# Substitutions in a nanobody directed at a bacterial four helix bundle protein

The target is a four helix bundle protein from bacteria: MAAASSQEIRPPQSEIQNSKLSPEAMKARTKQFALRIIRVVQALPERNRTADVIGRQLLRAGTSVGANYRAACRAKSRADFISKMGTVEEEADEVLYWMELLIESNLVKKEKLESLMAEGHEIVAIIVSSINTARHGPRKN

The starting nanobody, numbered sequentially like the target, is: QLQLVESGGGLVQAGGSMRLSCAASRNTYYYVVGWHRQAPGKQRELVAKIISRFKLYADSVKGRFTISRDNTKNTVYLQMNSLKVEDTAVYYCAAYNPSTGETYWGQGTQVTVSS

The predicted pose of the binder on its target:
Amino acid sequence: MAAASSQEIRPPQSEIQNSKLSPEAMKARTKQFALRIIRVVQALPERNRTADVIGRQLLRAGTSVGANYRAACRAKSRADFISKMGTVEEEADEVLYWMELLIESNLVKKEKLESLMAEGHEIVAIIVSSINTARHGPRKN
Amino acid sequence: QLQLVESGGGLVQAGGSMRLSCAASRNTYYYVVGWHRQAPGKQRELVAKIISRFKLYADSVKGRFTISRDNTKNTVYLQMNSLKVEDTAVYYCAAYNPSTGETYWGQGTQVTVSS
């Protein structure tokens, strides 16, 4: 979907595609997400104890999403895949929490994080869909 | 496949309120569901979107519009308060599935704000 003000709904990335997101595409997507998180942390106020602590947590969680996704792709069984994808979900949700804290503590303006938060929620949705498929078939529509 | 039906549009005076509904043929909790609008001669623009519980608004509507979801009815709402003549447009519901890349659009509903 094309958005009138380019930061909202991603162009249907960037058009309608009738295929599931491949593992390689998801690896690339979670890597780009991690790189965006790195840039947020690099831009945090220096010499600020709260920013330092939250930034460290955000950095670890944000880079762990992709790392754990890659581990899930190497799962040895369906049960192992589900378990590892659960970890990916937890890390992605934790990233969202740390970003909420940055906004609500006035360390980062909401406008600066809105598109990254939206991407984080989309990543969670993809992960949940993958878990549901592994458990009992196609995602509920 | 996924069907979206908007309702609730019409004529309202400036300063008034209106609620739009977007009923989906199935659960859209993990879709990005958004309201877009297109005024005559203008490009379609995002008004608000919701994914799971996360909500995002265009600057022009922040504080006046609220997007919400009722999963038991597979329906997403746009509550529009303090309406301005500039809000006059056809409002479209769209649902984007980030797992598949597919986007579905409703037919649109006219909102006209008179001064």
């Amino acid at each position: 979907m094309a958005a009138a003000s380019s930061q909202e709904i991603r162009p249907p990335q960037s058009e309608i595609q009738n295929s599931k997101l491949s593992p390689e595409a998801m690896k690339a997507r979670t890597k780009q997400f991690a790189l965006r998180i790195i840039r947020v942390v690099q831009a945090l106020p220096e010499r600020n104890r709260t920013a330092d602590v939250i930034g460290r947590q955000l950095l670890r969680a944000g880079t762990s999403v992709g790392a754990n996704y890659r581990a899930a792709c190497r799962a040895k069984s369906r049960a192992d895949f589900i378990s590892k994808m659960g970890t990916v979900e937890e890390e992605a949700d934790e990233v969202l929490y740390w970003m909420e804290l940055l906004i609500e503590s006035n360390l980062v303006k909401k406008e600066k994080l809105e598109s990254l938060m939206a991407e984080g929620h989309e990543i969670v949705a993809i992960i949940v869909s993958s878990i549901n498929t592994a458990r009992h078939g196609p995602r509920k529509n | 496949q996924l069907q979206l039906v908007e309702s609730g549009g019409g004529l309202v005076q400036a300063g008034g309120s209106m609620r739009l509904s977007c009923a989906a043929s199935r659960n859209t909790y993990y879709y990005v569901v958004g309201w877009h609008r297109q005024a005559p001669g203008k490009q379609r623009e995002l008004v608000a979107k919701i994914i799971s519980r996360f909500k995002l608004y265009a600057d022009s509507v922040k504080g006046r519009f609220t997007i919400s979801r009722d999963n038991t009815k597979n329906t997403v709402y746009l509550q529009m308060n303090s309406l301005k003549v500039e809000d006059t447009a056809v409002y479209y519901c769209a649902a984007y599935n980030p797992s598949t890349g597919e986007t579905y659009w409703g037919q649109g509903t006219q909102v006209t704000v008179s001064s």

All structures and changes in binding described here are computed predictions, not laboratory measurements.

## Phenylalanine in place of Tyr30

With phenylalanine in place of Tyr30, in CDR1, the nanobody is predicted to bind much more weakly. Tyrosine lies against the target's helical residues Ala125 and Val128, whereas phenylalanine keeps only the Val128 contact, in a shifted pose. The two side chains differ only by a hydroxyl group, which may help to seat the ring. The parent sequence, meaning the best design so far and the basis of each new mutant, keeps Tyr30.

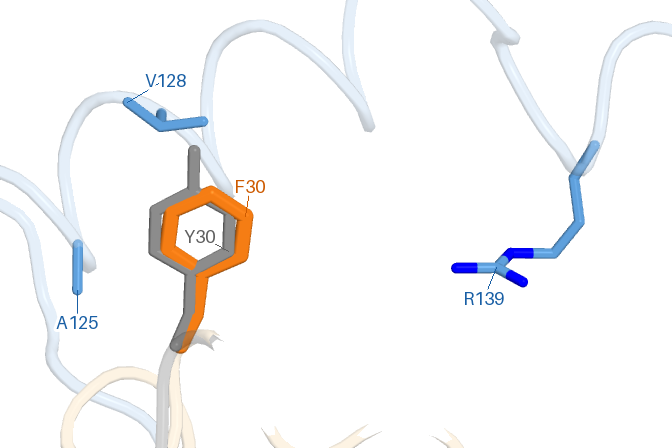
Phenylalanine (new side chain, orange) replaces Tyr30 (old side chain, gray) near target residues Ala125, Val128 and Arg139 (blue). These views use one predicted model apiece and draw its polar contacts as dashes; the text follows the consensus of the predictions, so the two can differ.

## Aspartate in place of Arg53

Aspartate in place of Arg53, in CDR2, improves predicted binding. Neither residue makes a lasting contact with the target, so direct interactions do not explain the gain, although the pose moves as the charge is reversed. Asp53 enters the parent sequence.

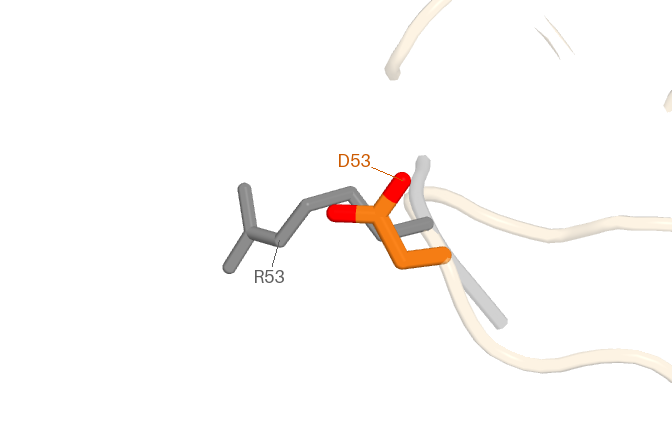
Aspartate replaces Arg53, with no target residue near enough to be shown.

## Alanine in place of Ser99

Alanine in place of Ser99, in CDR3, is computed to be favorable. Serine rests against the target's Ile126 and forms a hydrogen bond to its Ser129. Alanine, in an adjusted pose, only grazes these two and the target's Leu21. A hydrogen bond does not always repay the cost of stripping water from a hydroxyl group, which may be why a plain methyl group does better here. Ala99 is carried forward.

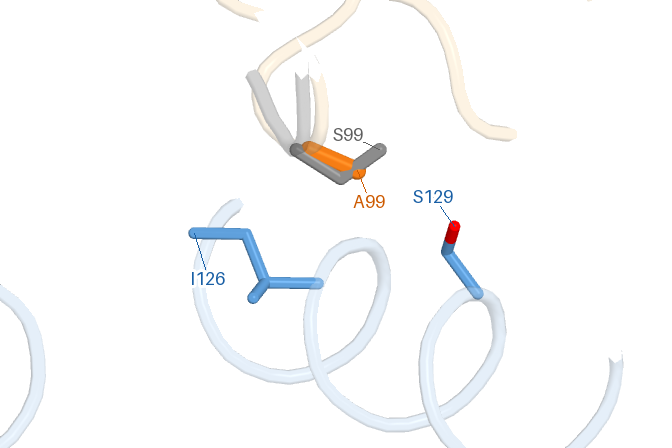
Alanine replaces Ser99 beside target residues Ile126 and Ser129.

## Histidine in place of Leu56

Predicted binding is greatly reduced by histidine in place of Leu56, in CDR2. Leucine leans on the target's Glu114, while histidine forms a hydrogen bond to that residue and the pose shifts. Glutamate has a nonpolar stem as well as a charged tip, and a close fit against the stem may be worth more than the polar contact. Leu56 is retained.

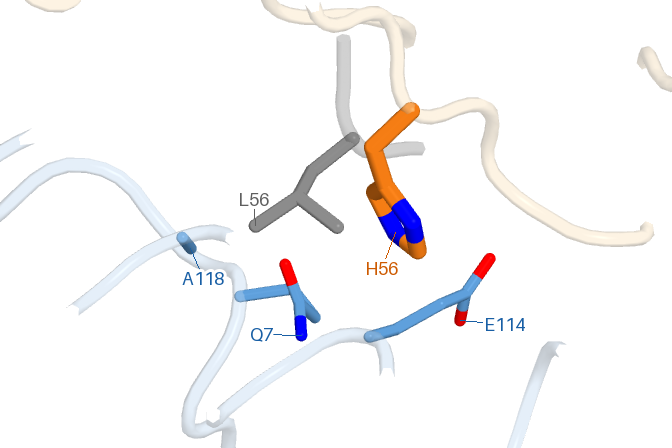
Histidine replaces Leu56 near target residues Gln7, Glu114 and Ala118.

## Threonine in place of Tyr96

The mutant with threonine in place of Tyr96, in CDR3, is predicted to bind far more weakly. Tyrosine only brushes the target's Gln17 and Glu122, and threonine holds no consistent contact at all. The nanobody also moves, and its Pro98 loses contact with Glu122. The aromatic ring may therefore support the shape of CDR3, a role that its sparse contacts would not reveal. Tyr96 stays.

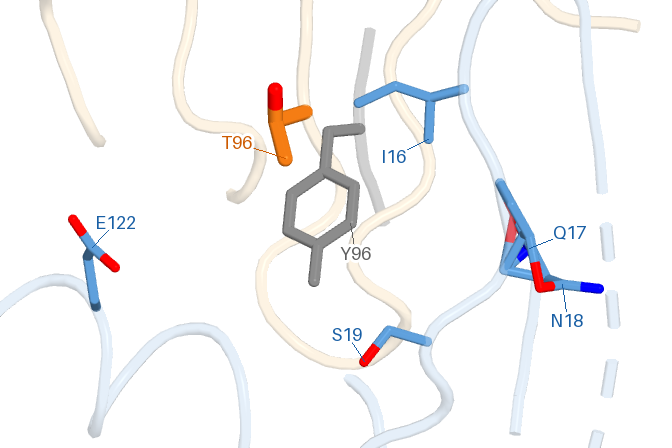
Threonine replaces Tyr96, shown with target residues Ile16 to Ser19 and Glu122.

## Arginine in place of Leu56

Arginine in place of Leu56 is computed to be strongly unfavorable. Because leucine sits against the target's Glu114, a salt bridge might seem within reach, but the mutant cannot be placed reliably on the target. Taken with the histidine result, this suggests that the site suits an aliphatic side chain better than a polar or charged one. The parent sequence keeps leucine.

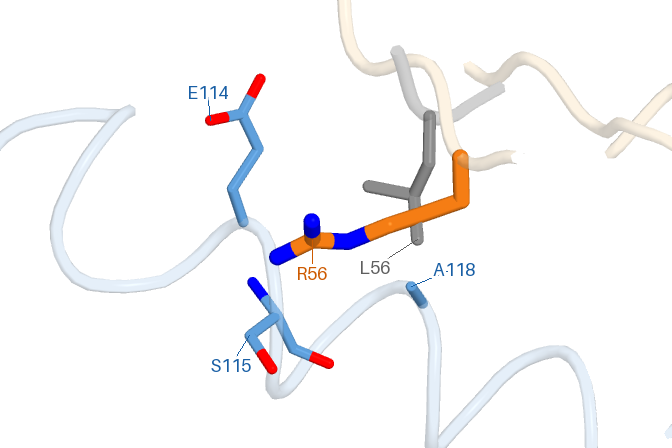
Arginine replaces Leu56, shown with target residues Glu114, Ser115 and Ala118.

## Arginine in place of Ser52

With arginine in place of Ser52, in CDR2, the nanobody is predicted to bind more tightly. Serine scarcely reaches the target's His121. In the new pose, arginine lies along His121 and Val124 of the target, hydrogen bonds to His121 and forms a salt bridge with the target's Asp93. The gain probably draws on both parts of the side chain, a long stem that covers helical surface and a positive tip that meets a carboxylate. Arg52 joins Asp53 and Ala99 in the parent sequence.

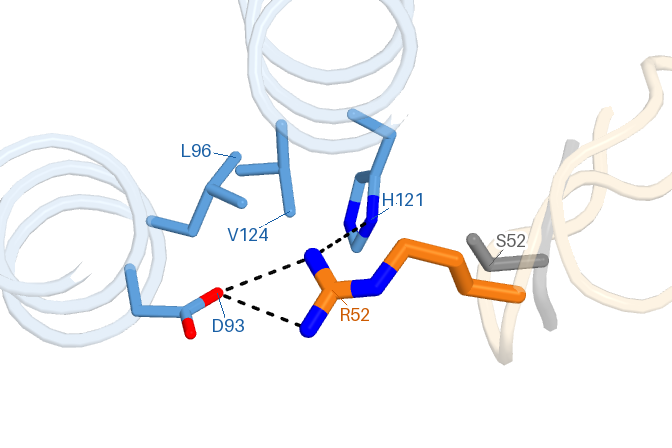
Arginine replaces Ser52 among target residues Asp93, Leu96, His121 and Val124.

## Valine in place of Ile51

Valine in place of Ile51, in CDR2, reduces predicted binding. Isoleucine spans the target's His121 and Glu122, but valine, one carbon smaller, reaches only His121. As the pose shifts, the nanobody's Pro98 also parts from Glu122. The extra carbon appears to fill space that matters to the fit, and Ile51 is kept.

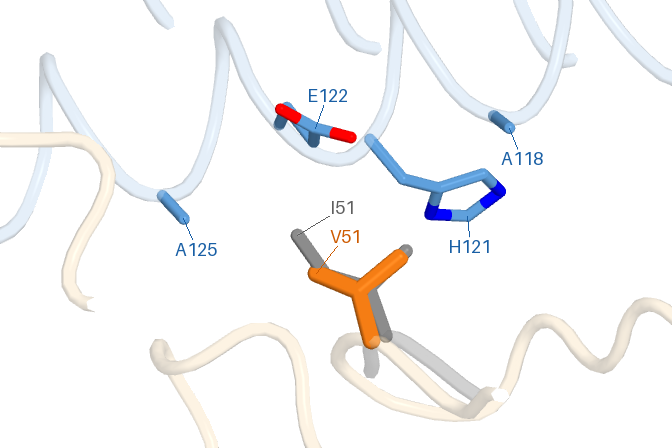
Valine replaces Ile51 near target residues Ala118, His121, Glu122 and Ala125.

## Valine in place of Ala99

Predicted binding falls sharply with valine in place of Ala99. Where alanine makes only glancing contacts, valine presses against the target's Ile126, and its backbone forms a hydrogen bond with that of the target's Leu21. However, the pose changes and the nanobody's Pro98 comes away from the target's Glu122. The branched side chain may gain its own contacts by displacing the rest of the loop. Ala99 remains.

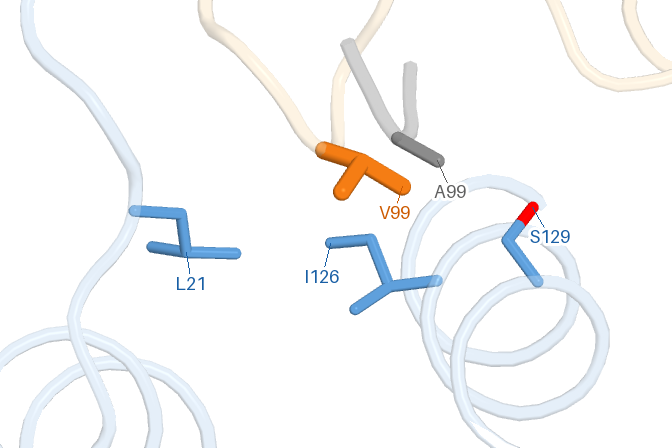
Valine replaces Ala99 beside target residues Leu21, Ile126 and Ser129.

## Threonine in place of Gly101

Threonine in place of Gly101, in CDR3, leaves predicted binding essentially unchanged. Glycine skims Asn18 and Ser19 in a loop of the target. Threonine, in a shifted pose, hydrogen bonds to the target's Gln17 and lies against its Leu21. These contacts bring no clear benefit, perhaps because they are offset by the loss of glycine's backbone freedom. The substitution is not carried forward.

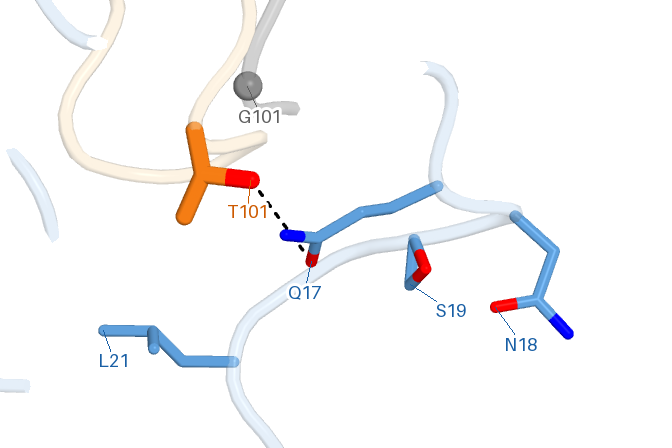
Threonine replaces Gly101 near target residues Gln17, Asn18, Ser19 and Leu21.

## Glutamate in place of Arg52

The mutant with glutamate in place of Arg52 is predicted to bind much more weakly. Arginine engages Asp93, His121 and Val124 of the target, whereas no dependable arrangement of the complex emerges with glutamate. A negative charge facing Asp93 would be expected to turn attraction into repulsion. That reading fits the order at this position, with arginine ahead of both neutral serine and acidic glutamate. Arg52 is retained.

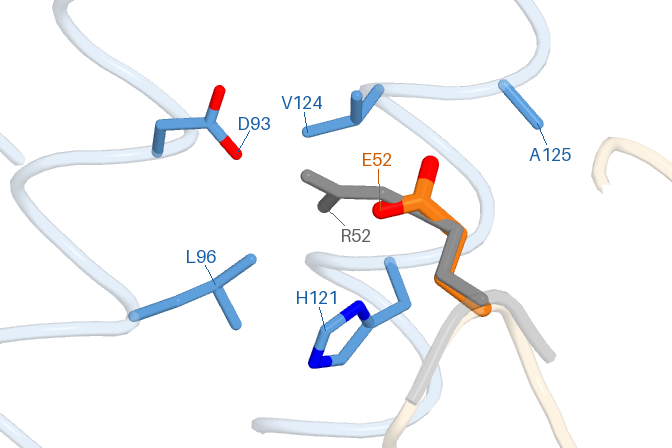
Glutamate replaces Arg52, with the mutant overlaid on the parent's pose near target residues Asp93, Leu96, His121, Val124 and Ala125.

## Isoleucine in place of Ala99

Isoleucine in place of Ala99 is computed to be highly unfavorable. It turns alanine's light contacts with the target into packing against Ile126 and Ser129 and a hydrogen bond between its own backbone and that of Leu21. In the altered pose, the nanobody's Leu46 and Ile51 gain contacts with the target's Glu8 and Ala118, respectively. However, Arg52 loses its salt bridge to the target's Asp93, and Pro98 its contact with the target's Glu122. As with valine, added bulk seems to move the nanobody off more valuable interactions, and Ala99 stays.

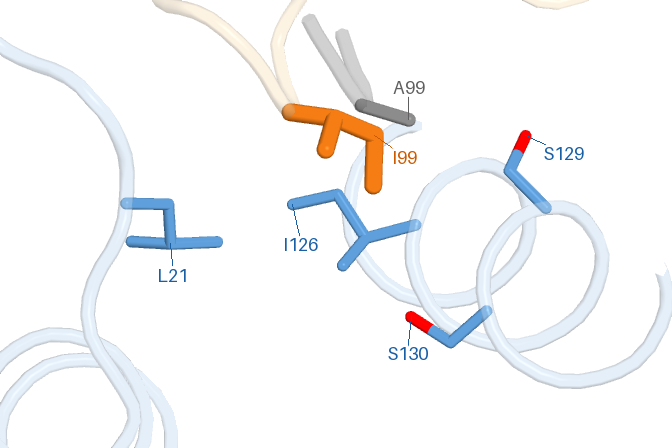
Isoleucine replaces Ala99 among target residues Leu21, Ile126, Ser129 and Ser130.

## Serine in place of Thr100

Predicted binding is about the same with serine in place of Thr100, in CDR3. Threonine has no persistent partner on the target, and serine only just reaches the target's Ser19. The pose shifts, bringing the nanobody's Val32 and His36 against the target's Ile9, and its Leu46 against the target's Gln7. These contacts near the target's amino terminus appear to add little overall. The parent sequence keeps Thr100.

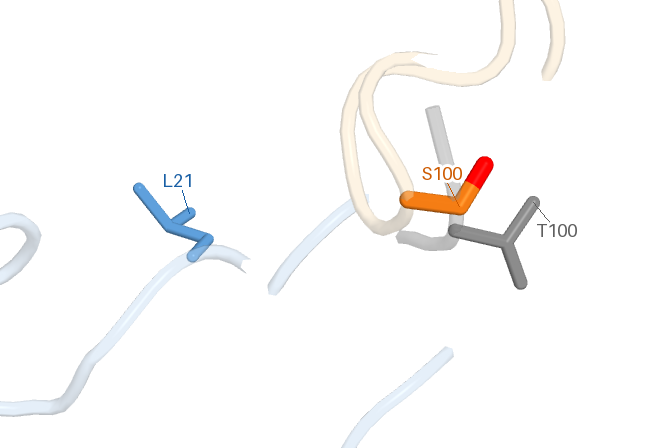
Serine replaces Thr100 near target residue Leu21.

## Tyrosine in place of Ile51

Tyrosine in place of Ile51 greatly reduces predicted binding. Isoleucine fits against the target's His121 and Glu122, but the position of the mutant is too uncertain for contacts to be assigned. The ring is plausibly too bulky. Since the smaller valine also fares worse, the site seems to call for a side chain of isoleucine's size and shape, and Ile51 remains.

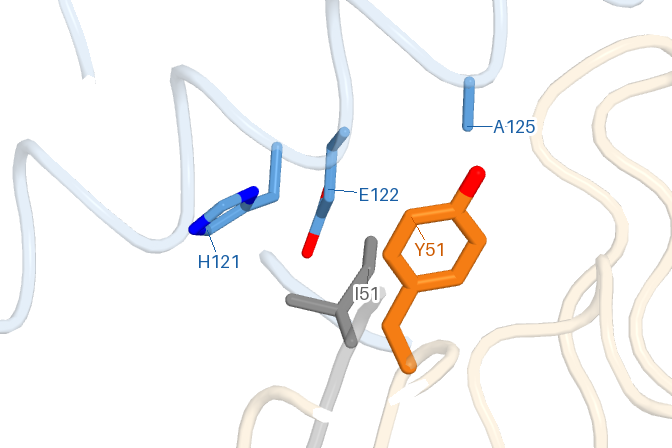
Tyrosine replaces Ile51, shown with target residues His121, Glu122 and Ala125.

## Lysine in place of Val32

With lysine in place of Val32, in CDR1, the nanobody is predicted to bind more weakly. Valine rests against the target's Glu122, and lysine forms a salt bridge with the same residue in a shifted pose. The ion pair may not repay the cost of confining a long, flexible side chain and partly removing its charge from water. Val32 is kept.

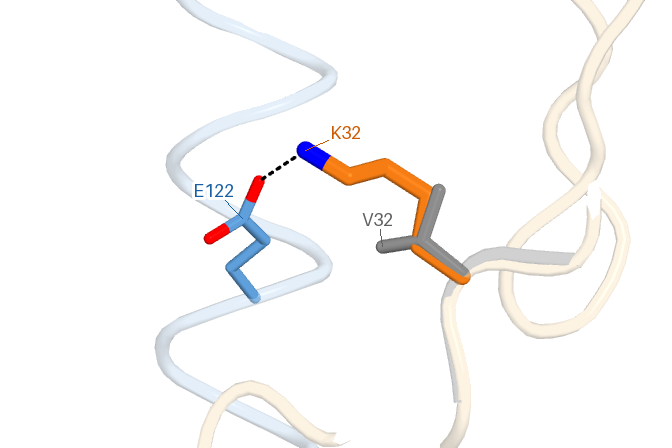
Lysine replaces Val32 beside target residue Glu122, with the parent overlaid on the mutant's pose.

## Isoleucine in place of Leu56

Isoleucine in place of Leu56 is computed to be roughly neutral. Although the pose moves, isoleucine lies against the target's Glu114 as leucine does. Set beside histidine and arginine, it suggests that nonpolar character and moderate size matter more here than the position of the branch. The parent sequence retains Leu56.

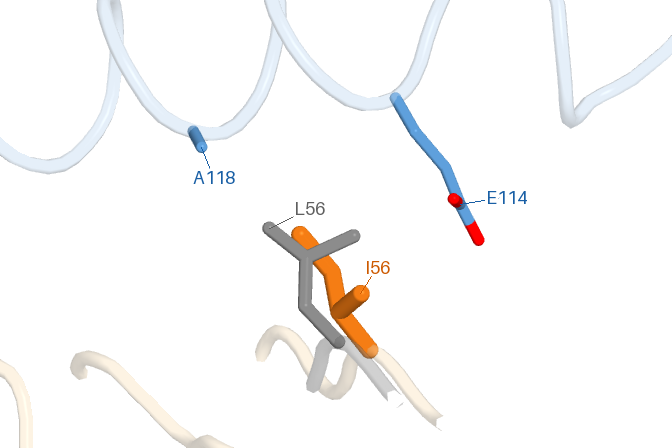
Isoleucine replaces Leu56 near target residues Glu114 and Ala118.

## The design with Arg52, Asp53 and Ala99

The best design of the series has arginine in place of Ser52, aspartate in place of Arg53 and alanine in place of Ser99. It is predicted to bind much more tightly than the starting nanobody, and its interface is modelled with confidence.

Its sequence is: QLQLVESGGGLVQAGGSMRLSCAASRNTYYYVVGWHRQAPGKQRELVAKIIRDFKLYADSVKGRFTISRDNTKNTVYLQMNSLKVEDTAVYYCAAYNPATGETYWGQGTQVTVSS

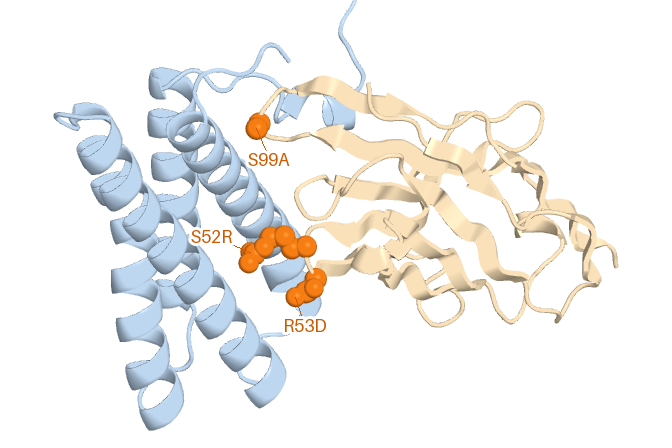
The final complex is shown with the target in pale blue, the nanobody in pale orange and the side chains that differ from the start as orange spheres.

## What the target asks of a binder

The predictions favor a nanobody that fits closely along the target's helical surface from Glu114 to Val128. In CDR2, this means leucine or isoleucine at position 56 against the target's Glu114, isoleucine at 51 against His121 and Glu122, and arginine at 52 reaching Asp93. Aspartate is preferred to arginine at 53, for reasons the contacts do not show. The nanobody's Phe54 covers the target's Glu114, Met117, Ala118 and His121, and its framework residue Lys62 pairs with Glu114, although neither is varied here.

In CDR1, the predictions favor tyrosine at 30, over the target's Ala125 and Val128, and valine at 32, against Glu122. In CDR3, they favor a small alanine at 99 and tyrosine at 96, which in the final design hydrogen bonds to the backbone of the target's Asn18. Between them, Pro98 sits against the target's Glu122 and Ile126, and every mutant seen to lose its Glu122 contact has reduced predicted binding. Positions 100 and 101 tolerate the substitutions tried.

The predictions disfavor branched bulk at 99, a smaller or much larger residue at 51, negative charge at 52, and loss of the hydroxyl at 30 or the ring at 96. They also disfavor trading nonpolar packing at 32 or 56 for a polar or charged side chain, even where a glutamate of the target lies within reach.